A nanobody against a bacterial radical SAM protein

A glutamate sits on a helix of this target, a negative charge with valine, leucine and isoleucine for neighbours. That helix, a nearby strand and the loops around them form the site for a nanobody directed at a bacterial radical SAM family protein, or possibly one domain of it. Every structure and outcome here is a computed prediction, and none comes from an experiment.

The target sequence: MAFVCTHNACRSQIAEAWANKYASEGIRAVSAGTHPDEMVDPGAVRIMRSNHGIDLSGKHPKRLDEVGGIDVLVTMGCGVACPYVPGALLVEWDIPDPMGGSDEAYDEVIELIRSKVKVLIIELGCRCEIFRRASPL

The starting nanobody: QVQLVESGGGLVQAGGSLRLSCAASGSIFSVLAMGWYRQAPGKQRELVATILDANMKIYADSVKGRFTISRDNAKNTVYLQMNSLKPEDTAVYYCRHLVVDGEEPYEYWGQGTQVTVSS

This is the structural model for those sequences.
């Protein structure tokens, strides 16, 4: 699955990290930006490390065409610039951008993304089992 | 235990609209997801749309912009507004609820409702 926001510096990096933490063996998460920044947001790096023990410092912002094999596309605040991936399931999240905000603003967004990722992972696992047992009715 | 009751299917001309609804009767459980799958003759059942907790919505790319999923949590009811219908949308549409009881998810399925889109 691919998480896409505008800069790939904060929200989509957080989502990728949570998804890879909670994912089963059949789920690979990546992230991208419609207009990538040069580096991951320092606030996101700090709060993910201090509050959740997750290190984002080795990540870098990138465009969607730098990642491949997308079956599920999750967008968060890319507006009319949101990418289209033929055949992919589309998920749209309304996630506020915490960049430049307080530590509390970052943690609120981090926890919101965490909860959405956990629910999404459960739904995707159930979908895979449905396909495995499907026969023409 | 839980029974799903579907309504709103039928025959419609291409470009037309239908609104499907599905209500759950029976026990009160934590409902994680409510959604619609469809199966055309000779094809596998496919996801059309799902609405999850916190109004997270998932759509197949083939229906995005034409179909809108919504839910009423108080009634455990899910709706699918289908606009700009095409002949390729012809299928049996199945309601599905994903329910969590403790740590175990359970799926409940309706019996299906036929949607037929004529050219």
């Amino acid at each position: 699955m691919a998480f896409v926001c505008t800069h790939n510096a904060c929200r989509s990096q957080i989502a990728e990290a949570w998804a890879n933490k909670y994912a089963s063996e059949g789920i690979r998460a990546v992230s991208a930006g419609t207009h990538p920044d040069e580096m991951v947001d320092p606030g996101a790096v700090r709060i993910m490390r201090s509050n959740h023990g997750i290190d984002l410092s080795g990540k870098h912002p990138k465009r969607l065409d730098e990642v491949g094999g997308i079956d599920v596309l999750v967008t968060m605040g890319c507006g009319v610039a949101c990418p289209y991936v033929p055949g992919a399931l589309l998920v749209e999240w309304d996630i506020p951008d915490p960049m430049g905000g307080s530590d509390e603003a970052y943690d609120e967004v981090i926890e919101l993304i965490r909860s959405k990722v956990k629910v999404l992972i459960i739904e995707l696992g159930c979908r895979c089992e449905i396909f495995r047992r499907a026969s023409p009715l | 235990q839980v029974q799903l009751v579907e309504s709103g299917g039928g025959l419609v001309q291409a470009g037309g609209s239908l609104r499907l609804s599905c209500a759950a009767s029976g026990s009160i459980f934590s409902v994680l997801a409510m959604g619609w799958y469809r199966q055309a003759p000779g094809k596998q059942r496919e996801l059309v749309a799902t609405i999850l907790d916190a109004n997270m919505k998932i759509y197949a790319d083939s229906v995005k912009g034409r179909f809108t999923i919504s839910r009423d949590n108080a009634k455990n009811t899910v709706y699918l507004q289908m606009n700009s219908l095409k002949p390729e949308d012809t299928a049996v549409y199945y309601c599905r609820h994903l329910v969590v009881d403790g740590e175990e998810p359970y799926e409940y399925w309706g019996q299906g409702t036929q949607v037929t889109v004529s050219s």

Residues are numbered sequentially along each chain, not by an antibody scheme. In the starting model, the nanobody's CDR2 loop runs along the target's strand at Leu89 to Val91 and reaches the helix that carries the glutamate, Glu123. CDR1 meets the same helix, CDR3 extends to the loop beyond it, and framework residues touch both the strand and the loop before it. Each variant is built on the best design so far, the current lead, and compared with it.

Variant 1. The nanobody takes three changes: Leu52Thr in CDR2, and Arg96Phe and Glu107Pro in CDR3. Leu52 rests on the target's Val119 and Glu123, Arg96 forms a salt bridge with Glu123, and Glu107 lies against Ile130. Together they are predicted to destabilize the complex severely, and the starting design stays the lead. No reliable binding arrangement emerges. Losing the charge pair could be responsible, but so could a smaller residue at 52 or a proline constraining CDR3.

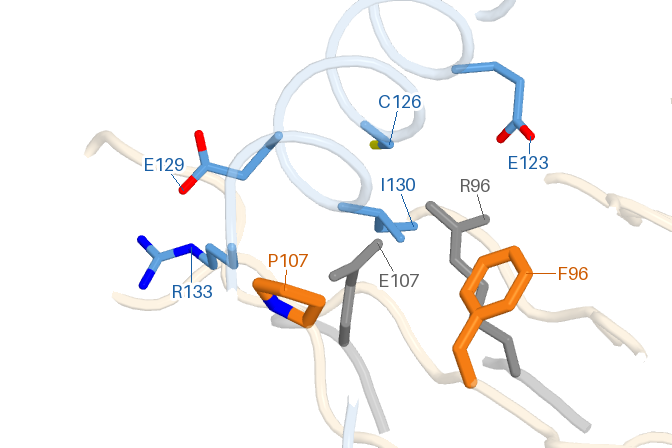
Glu107Pro and Arg96Phe near the target's Glu123, Cys126 and Ile130, with old side chains in gray, new ones in orange and target residues in blue. Here and below, any dashes link polar atoms that lie close in one sampled model; only those that persist from model to model count as bonds in the text.

Variant 2. Leu52Val, Met56Trp and Lys57Leu all fall in CDR2. Leu52 contacts the target's Val119 and Glu123, Met56 nestles among Val91, Trp93, Lys116 and Leu120, and Lys57 only grazes the strand. Predicted binding diminishes sharply, so the changes are dropped. The model cannot place this nanobody with confidence. Tryptophan may be too bulky for the space methionine fills, though the other two changes cannot be cleared.

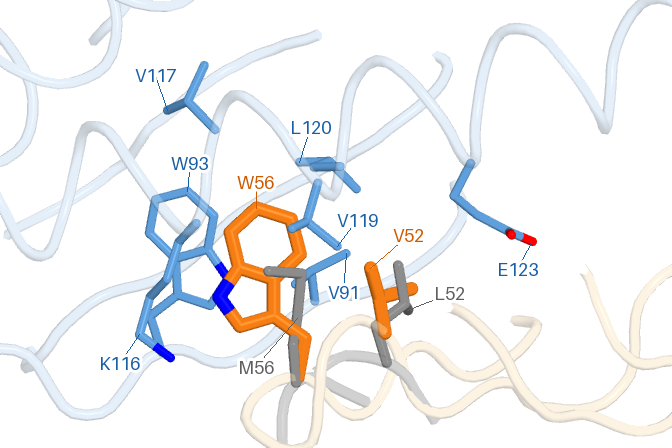
Met56Trp and Leu52Val laid onto the earlier design's pose, near the target's Val91, Trp93, Val119 and Leu120.

Variant 3. Arg96Phe is made alone, replacing the CDR3 arginine that pairs with the target's Glu123. This is predicted to destabilize the complex greatly, and the lead is unchanged. Again there is no dependable pose. Phenylalanine offers a carboxylate neither a positive charge nor a hydrogen bond, so Glu123 is probably left poorly compensated. This change would be enough to account for variant 1.

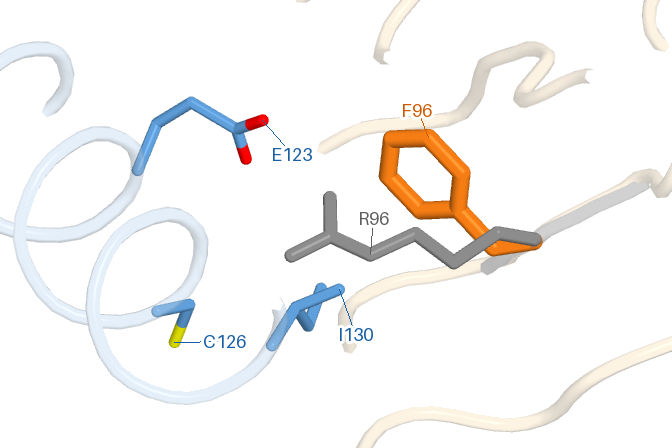
Arg96Phe laid onto the earlier design's pose, with the target's Glu123, Cys126 and Ile130.

Variant 4. Pro105Leu alters a CDR3 residue that has no lasting contact with the target. The change is predicted to boost binding, and this variant becomes the lead. Leu105 now reaches the target's Ile122. A longer nonpolar side chain plausibly covers hydrophobic helix surface that proline misses, and removing the ring may also let the loop adjust.

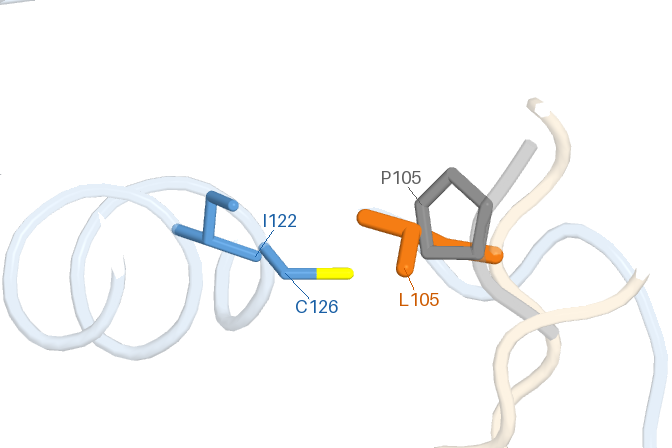
Pro105Leu beside the target's Ile122 and Cys126.

Variant 5. Leu32Ile in CDR1 comes with Leu98Phe and Tyr108Ala in CDR3. Leu32 sits on the target's Val119 and Ile122, Leu98 on Cys126, and Tyr108 on Ala134. The set is predicted to diminish binding and is not kept. The nanobody adopts a different pose, with Ile32 against Lys118 and Ile122, Phe98 against Ile122, and Ala108 making no persistent contact. All three new residues are nonpolar, which suggests that shape matters as well as hydrophobicity, but their effects cannot be separated.

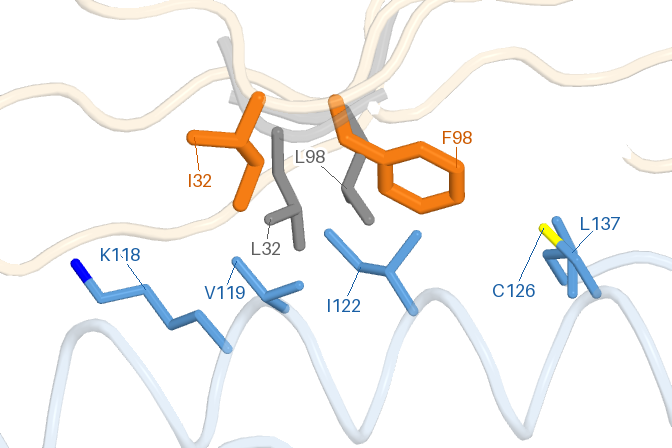
Leu32Ile and Leu98Phe, with the old binder laid onto the new pose, near the target's Lys118, Val119, Ile122 and Cys126.

Variant 6. CDR3 receives Arg96Asn, Leu105Val and Glu107Phe. In the current lead, Arg96 pairs with the target's Glu123, Leu105 leans on Ile122, and Glu107 just brushes Cys126 and Glu129. A large destabilization of the complex is predicted, leaving variant 4 in front. The model finds no convincing placement. Asparagine is short and uncharged, so the missing salt bridge is a likely cause, and valine may also fall short of Ile122.

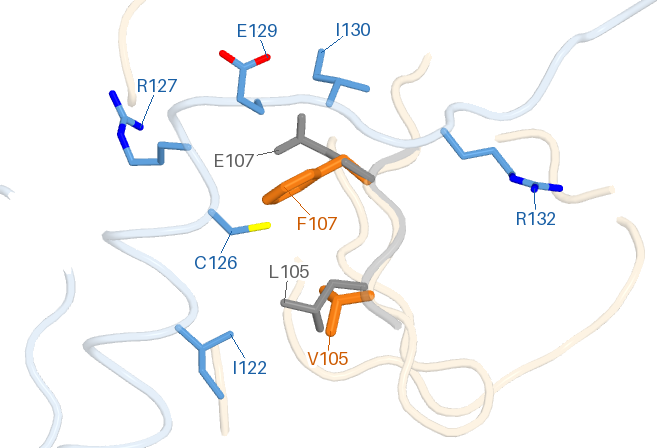
Glu107Phe and Leu105Val laid onto the earlier design's pose, near the target's Ile122, Cys126, Glu129 and Ile130.

Variant 7. Met56His swaps the CDR2 methionine that lies against the target's Trp93, Lys116 and Leu120. It is predicted to diminish binding drastically, and the lead keeps its methionine. With no trustworthy pose, there are no new contacts to inspect. A rigid, polar ring may be harder to fit here than a flexible methionine, at least with the rest of the nanobody as it stands.

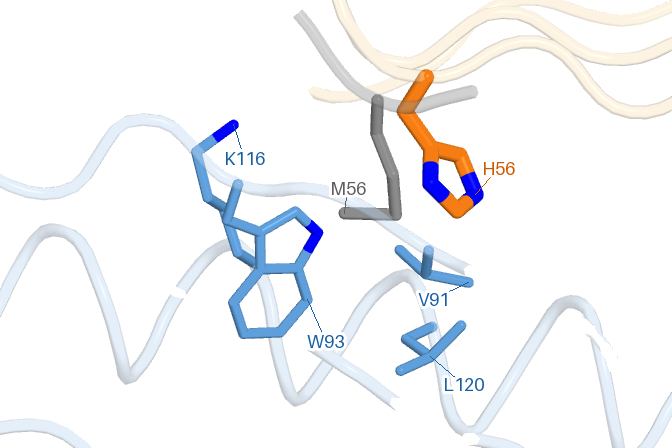
Met56His with the target's Val91, Trp93, Lys116 and Leu120.

Variant 8. Met56His returns, joined by Ala33Ser in CDR1 and Tyr59Lys in CDR2. Ala33 scarcely reaches the target's Glu123, Met56 contacts Trp93, Lys116 and Leu120, and Tyr59 makes a backbone-to-backbone hydrogen bond with Leu90. The combination is predicted to stabilize the complex, and all three changes carry forward. Ser33 hydrogen-bonds to Glu123, His56 keeps the methionine's neighbours and adds a hydrogen bond to Trp93, and Lys59 preserves the backbone link.

Elsewhere in the nanobody, Thr50 gains a hydrogen bond to the target's Glu123, the Asn55 backbone bonds to Lys116, and Ile58 meets Leu120, while Leu52 leaves Glu123 and Leu105 leaves Ile122. Since histidine fares so poorly alone, its effect appears to depend on one or both companions. Better polar support for Glu123 might hold the nanobody where the ring can fit.

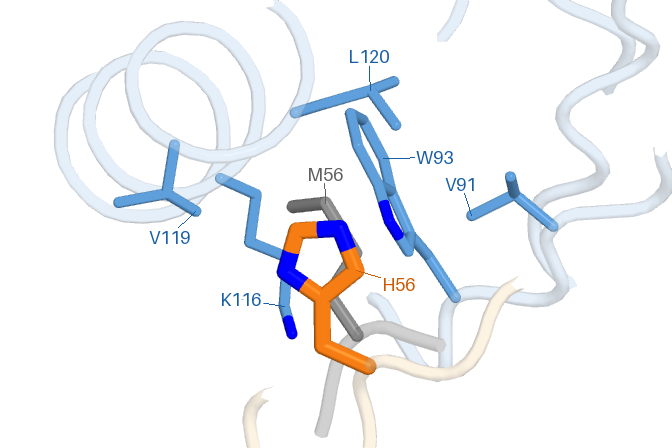
Met56His among the target's Val91, Trp93, Lys116, Val119 and Leu120.

Variant 9. The changes are Ser33Leu, Lys59Asn and Tyr108Phe. Ser33 hydrogen-bonds to the target's Glu123, the Lys59 backbone pairs with Leu90, and Tyr108 makes only glancing contact with Pro136. Binding is predicted to diminish steeply, so variant 8 remains the lead. The model settles on no credible pose. Leucine at 33 is a reasonable suspect, since it removes a hydroxyl and adds bulk beside the glutamate, but it is not tested alone.

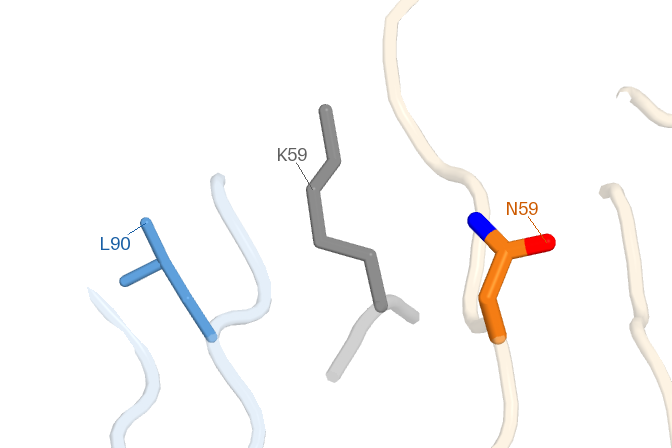
Lys59Asn next to the target's Leu90.

Variant 10. Asn55Ser shortens a CDR2 residue whose backbone hydrogen-bonds to the target's Lys116. Predicted binding is essentially unchanged, and Asn55 stays. Serine keeps the backbone bond and adds a side-chain bond to Lys116. In CDR3, Leu105 trades the target's Phe131 for Ile122, and Tyr106 loses Ala134. A hydrogen bond to a flexible lysine may be worth little when water can do the same job.

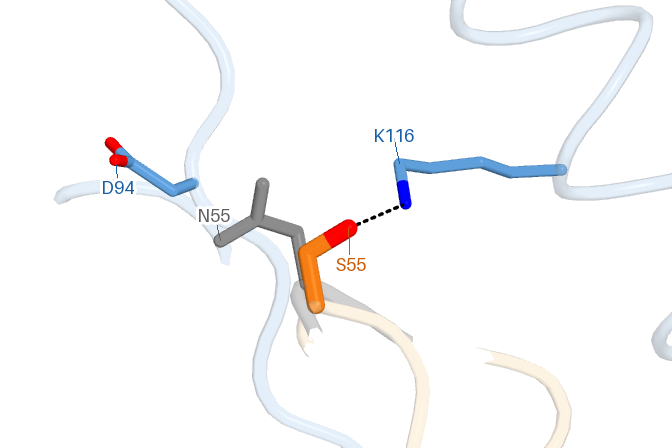
Asn55Ser with the target's Asp94 and Lys116.

Variant 11. Ser30Gly, Thr50Ile and Val100Met span the three CDRs. Ser30 has no regular partner, Thr50 both touches and hydrogen-bonds to the target's Glu123, and Val100 rests on Phe131. The trio is predicted to boost binding and becomes the new lead. Gly30 still makes no steady contact, and Ile50 lies against Glu123 without the hydrogen bond. Met100 and Leu105 both settle on Ile122, as CDR3 gives up contacts with Phe131 and Ala134 and Ile58 slips off Glu123. Fuller burial of Ile122 could explain the gain, although no single change can claim it.

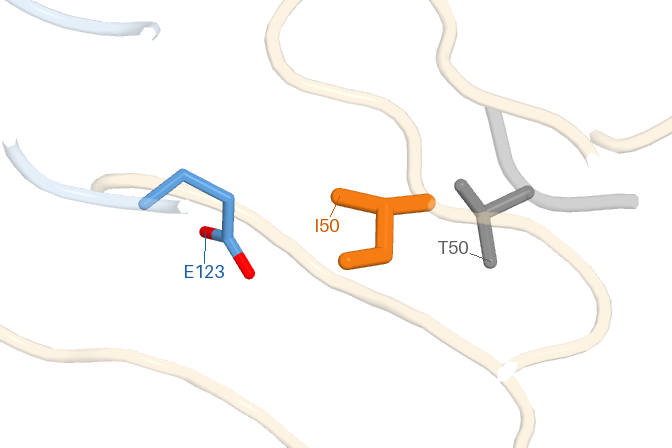
Thr50Ile beside the target's Glu123.

Variant 12. Phe29Ser removes an aromatic ring from CDR1, at a position with no sustained target contact. The predicted stability of the complex hardly moves, and the lead retains Phe29. Serine does not engage the target either, which probably explains the indifference.

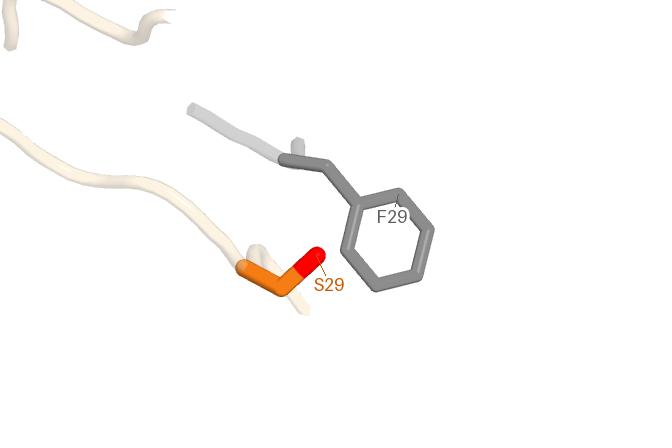
Phe29Ser, with no target residue close enough to be drawn.

Variant 13. Tyr108His replaces a CDR3 residue that only skims the target's Arg133. This is predicted to leave binding about where it is, and it is not adopted. His108 finds no consistent partner, and the nanobody's Leu32 loses touch with Val119. Position 108 seems peripheral in this pose.

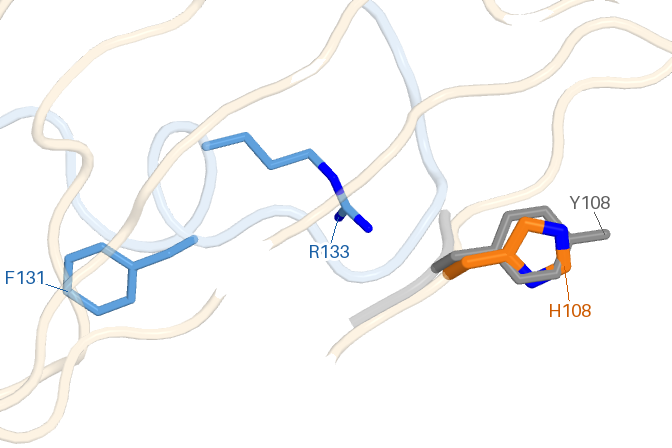
Tyr108His near the target's Phe131 and Arg133.

Variant 14. Ile50Val trims a methyl group from the CDR2 residue lying against the target's Glu123. The complex is predicted to be about as stable as before, so Ile50 remains. Valine still reaches Glu123, while the nanobody's Tyr108 picks up Pro136 and Leu32 lets go of Val119. Either branched side chain apparently covers enough of the glutamate.

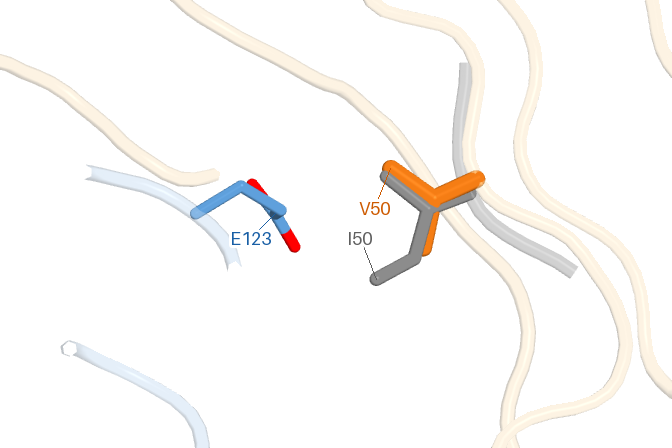
Ile50Val against the target's Glu123.

Variant 15. Arg96Gln puts a neutral amide in place of the arginine that forms the salt bridge with the target's Glu123. It is predicted to destabilize the complex heavily, and the arginine is kept. The pose shifts, Gln96 makes no lasting contact, and the nanobody's Leu98 also comes away from Glu123. Glutamine can donate hydrogen bonds yet does not substitute, so arginine's charge and reach are probably what count.

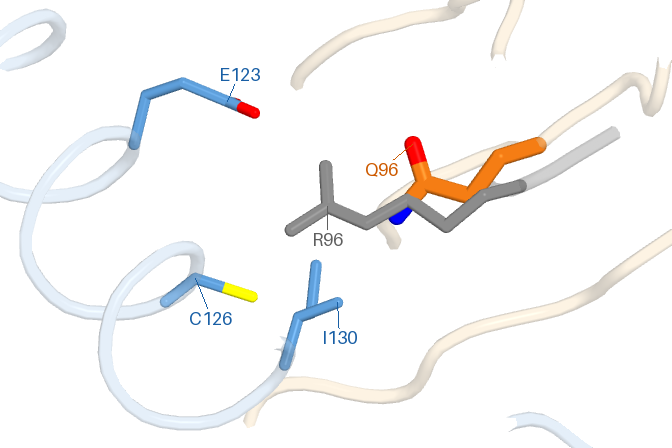
Arg96Gln with the target's Glu123, Cys126 and Ile130.

Variant 16. Leu52Ile moves the branch point of a CDR2 side chain that rests on the target's Val119. No real difference in binding is predicted, and the lead holds. Ile52 keeps the Val119 contact, and the nanobody's Ile58 regains Glu123. This spot seems to accept either isomer.

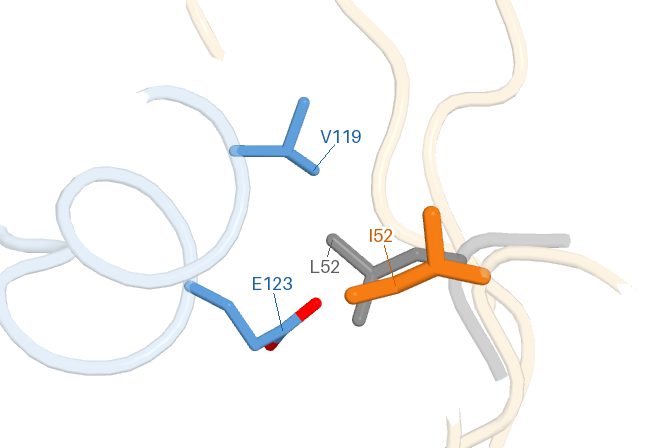
Leu52Ile near the target's Val119 and Glu123.

The best design overall is variant 11, which carries Ser30Gly, Ala33Ser, Thr50Ile, Met56His, Tyr59Lys, Val100Met and Pro105Leu. Its interface is modelled with confidence, and it is predicted to bind far better than the starting nanobody.

The final sequence: QVQLVESGGGLVQAGGSLRLSCAASGSIFGVLSMGWYRQAPGKQRELVAIILDANHKIKADSVKGRFTISRDNAKNTVYLQMNSLKPEDTAVYYCRHLVMDGEELYEYWGQGTQVTVSS

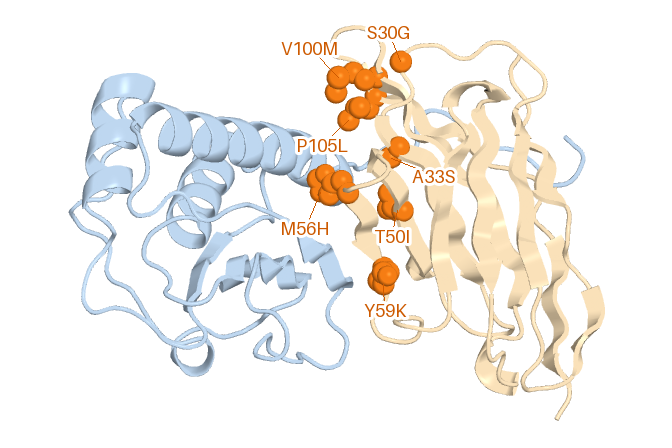
The whole final complex, with the target in pale blue, the nanobody in pale orange and side chains that differ from the start as orange spheres.

What does this target want from a binder? Above all, the predictions favor an arginine at nanobody position 96 to pair with the target's Glu123, since every variant lacking it fares far worse. Around that pair they favor a small hydrogen-bond donor at 33 and a branched nonpolar residue at 50. The helix's Val119 and Ile122 suit aliphatic partners: leucine at 32, leucine or isoleucine at 52, methionine at 100 and leucine at 105, with only the last shown to help on its own.

Toward the strand, the favored design sets Ile58 against the target's Leu89, Val91 and Leu120, and pairs the backbone of residue 59 with Leu90. Its framework Asp61 hydrogen-bonds to Tyr84 and Lys64 forms a salt bridge with Glu92, though neither is varied here. Histidine at 56 can bond to Trp93, but is favored only in the company of Ser33 and Lys59. The changes tried singly at 29, 55 and 108 make little predicted difference. The predictions argue most firmly against a neutral residue at 96 and, more tentatively, against added bulk at 33, 56 or 98.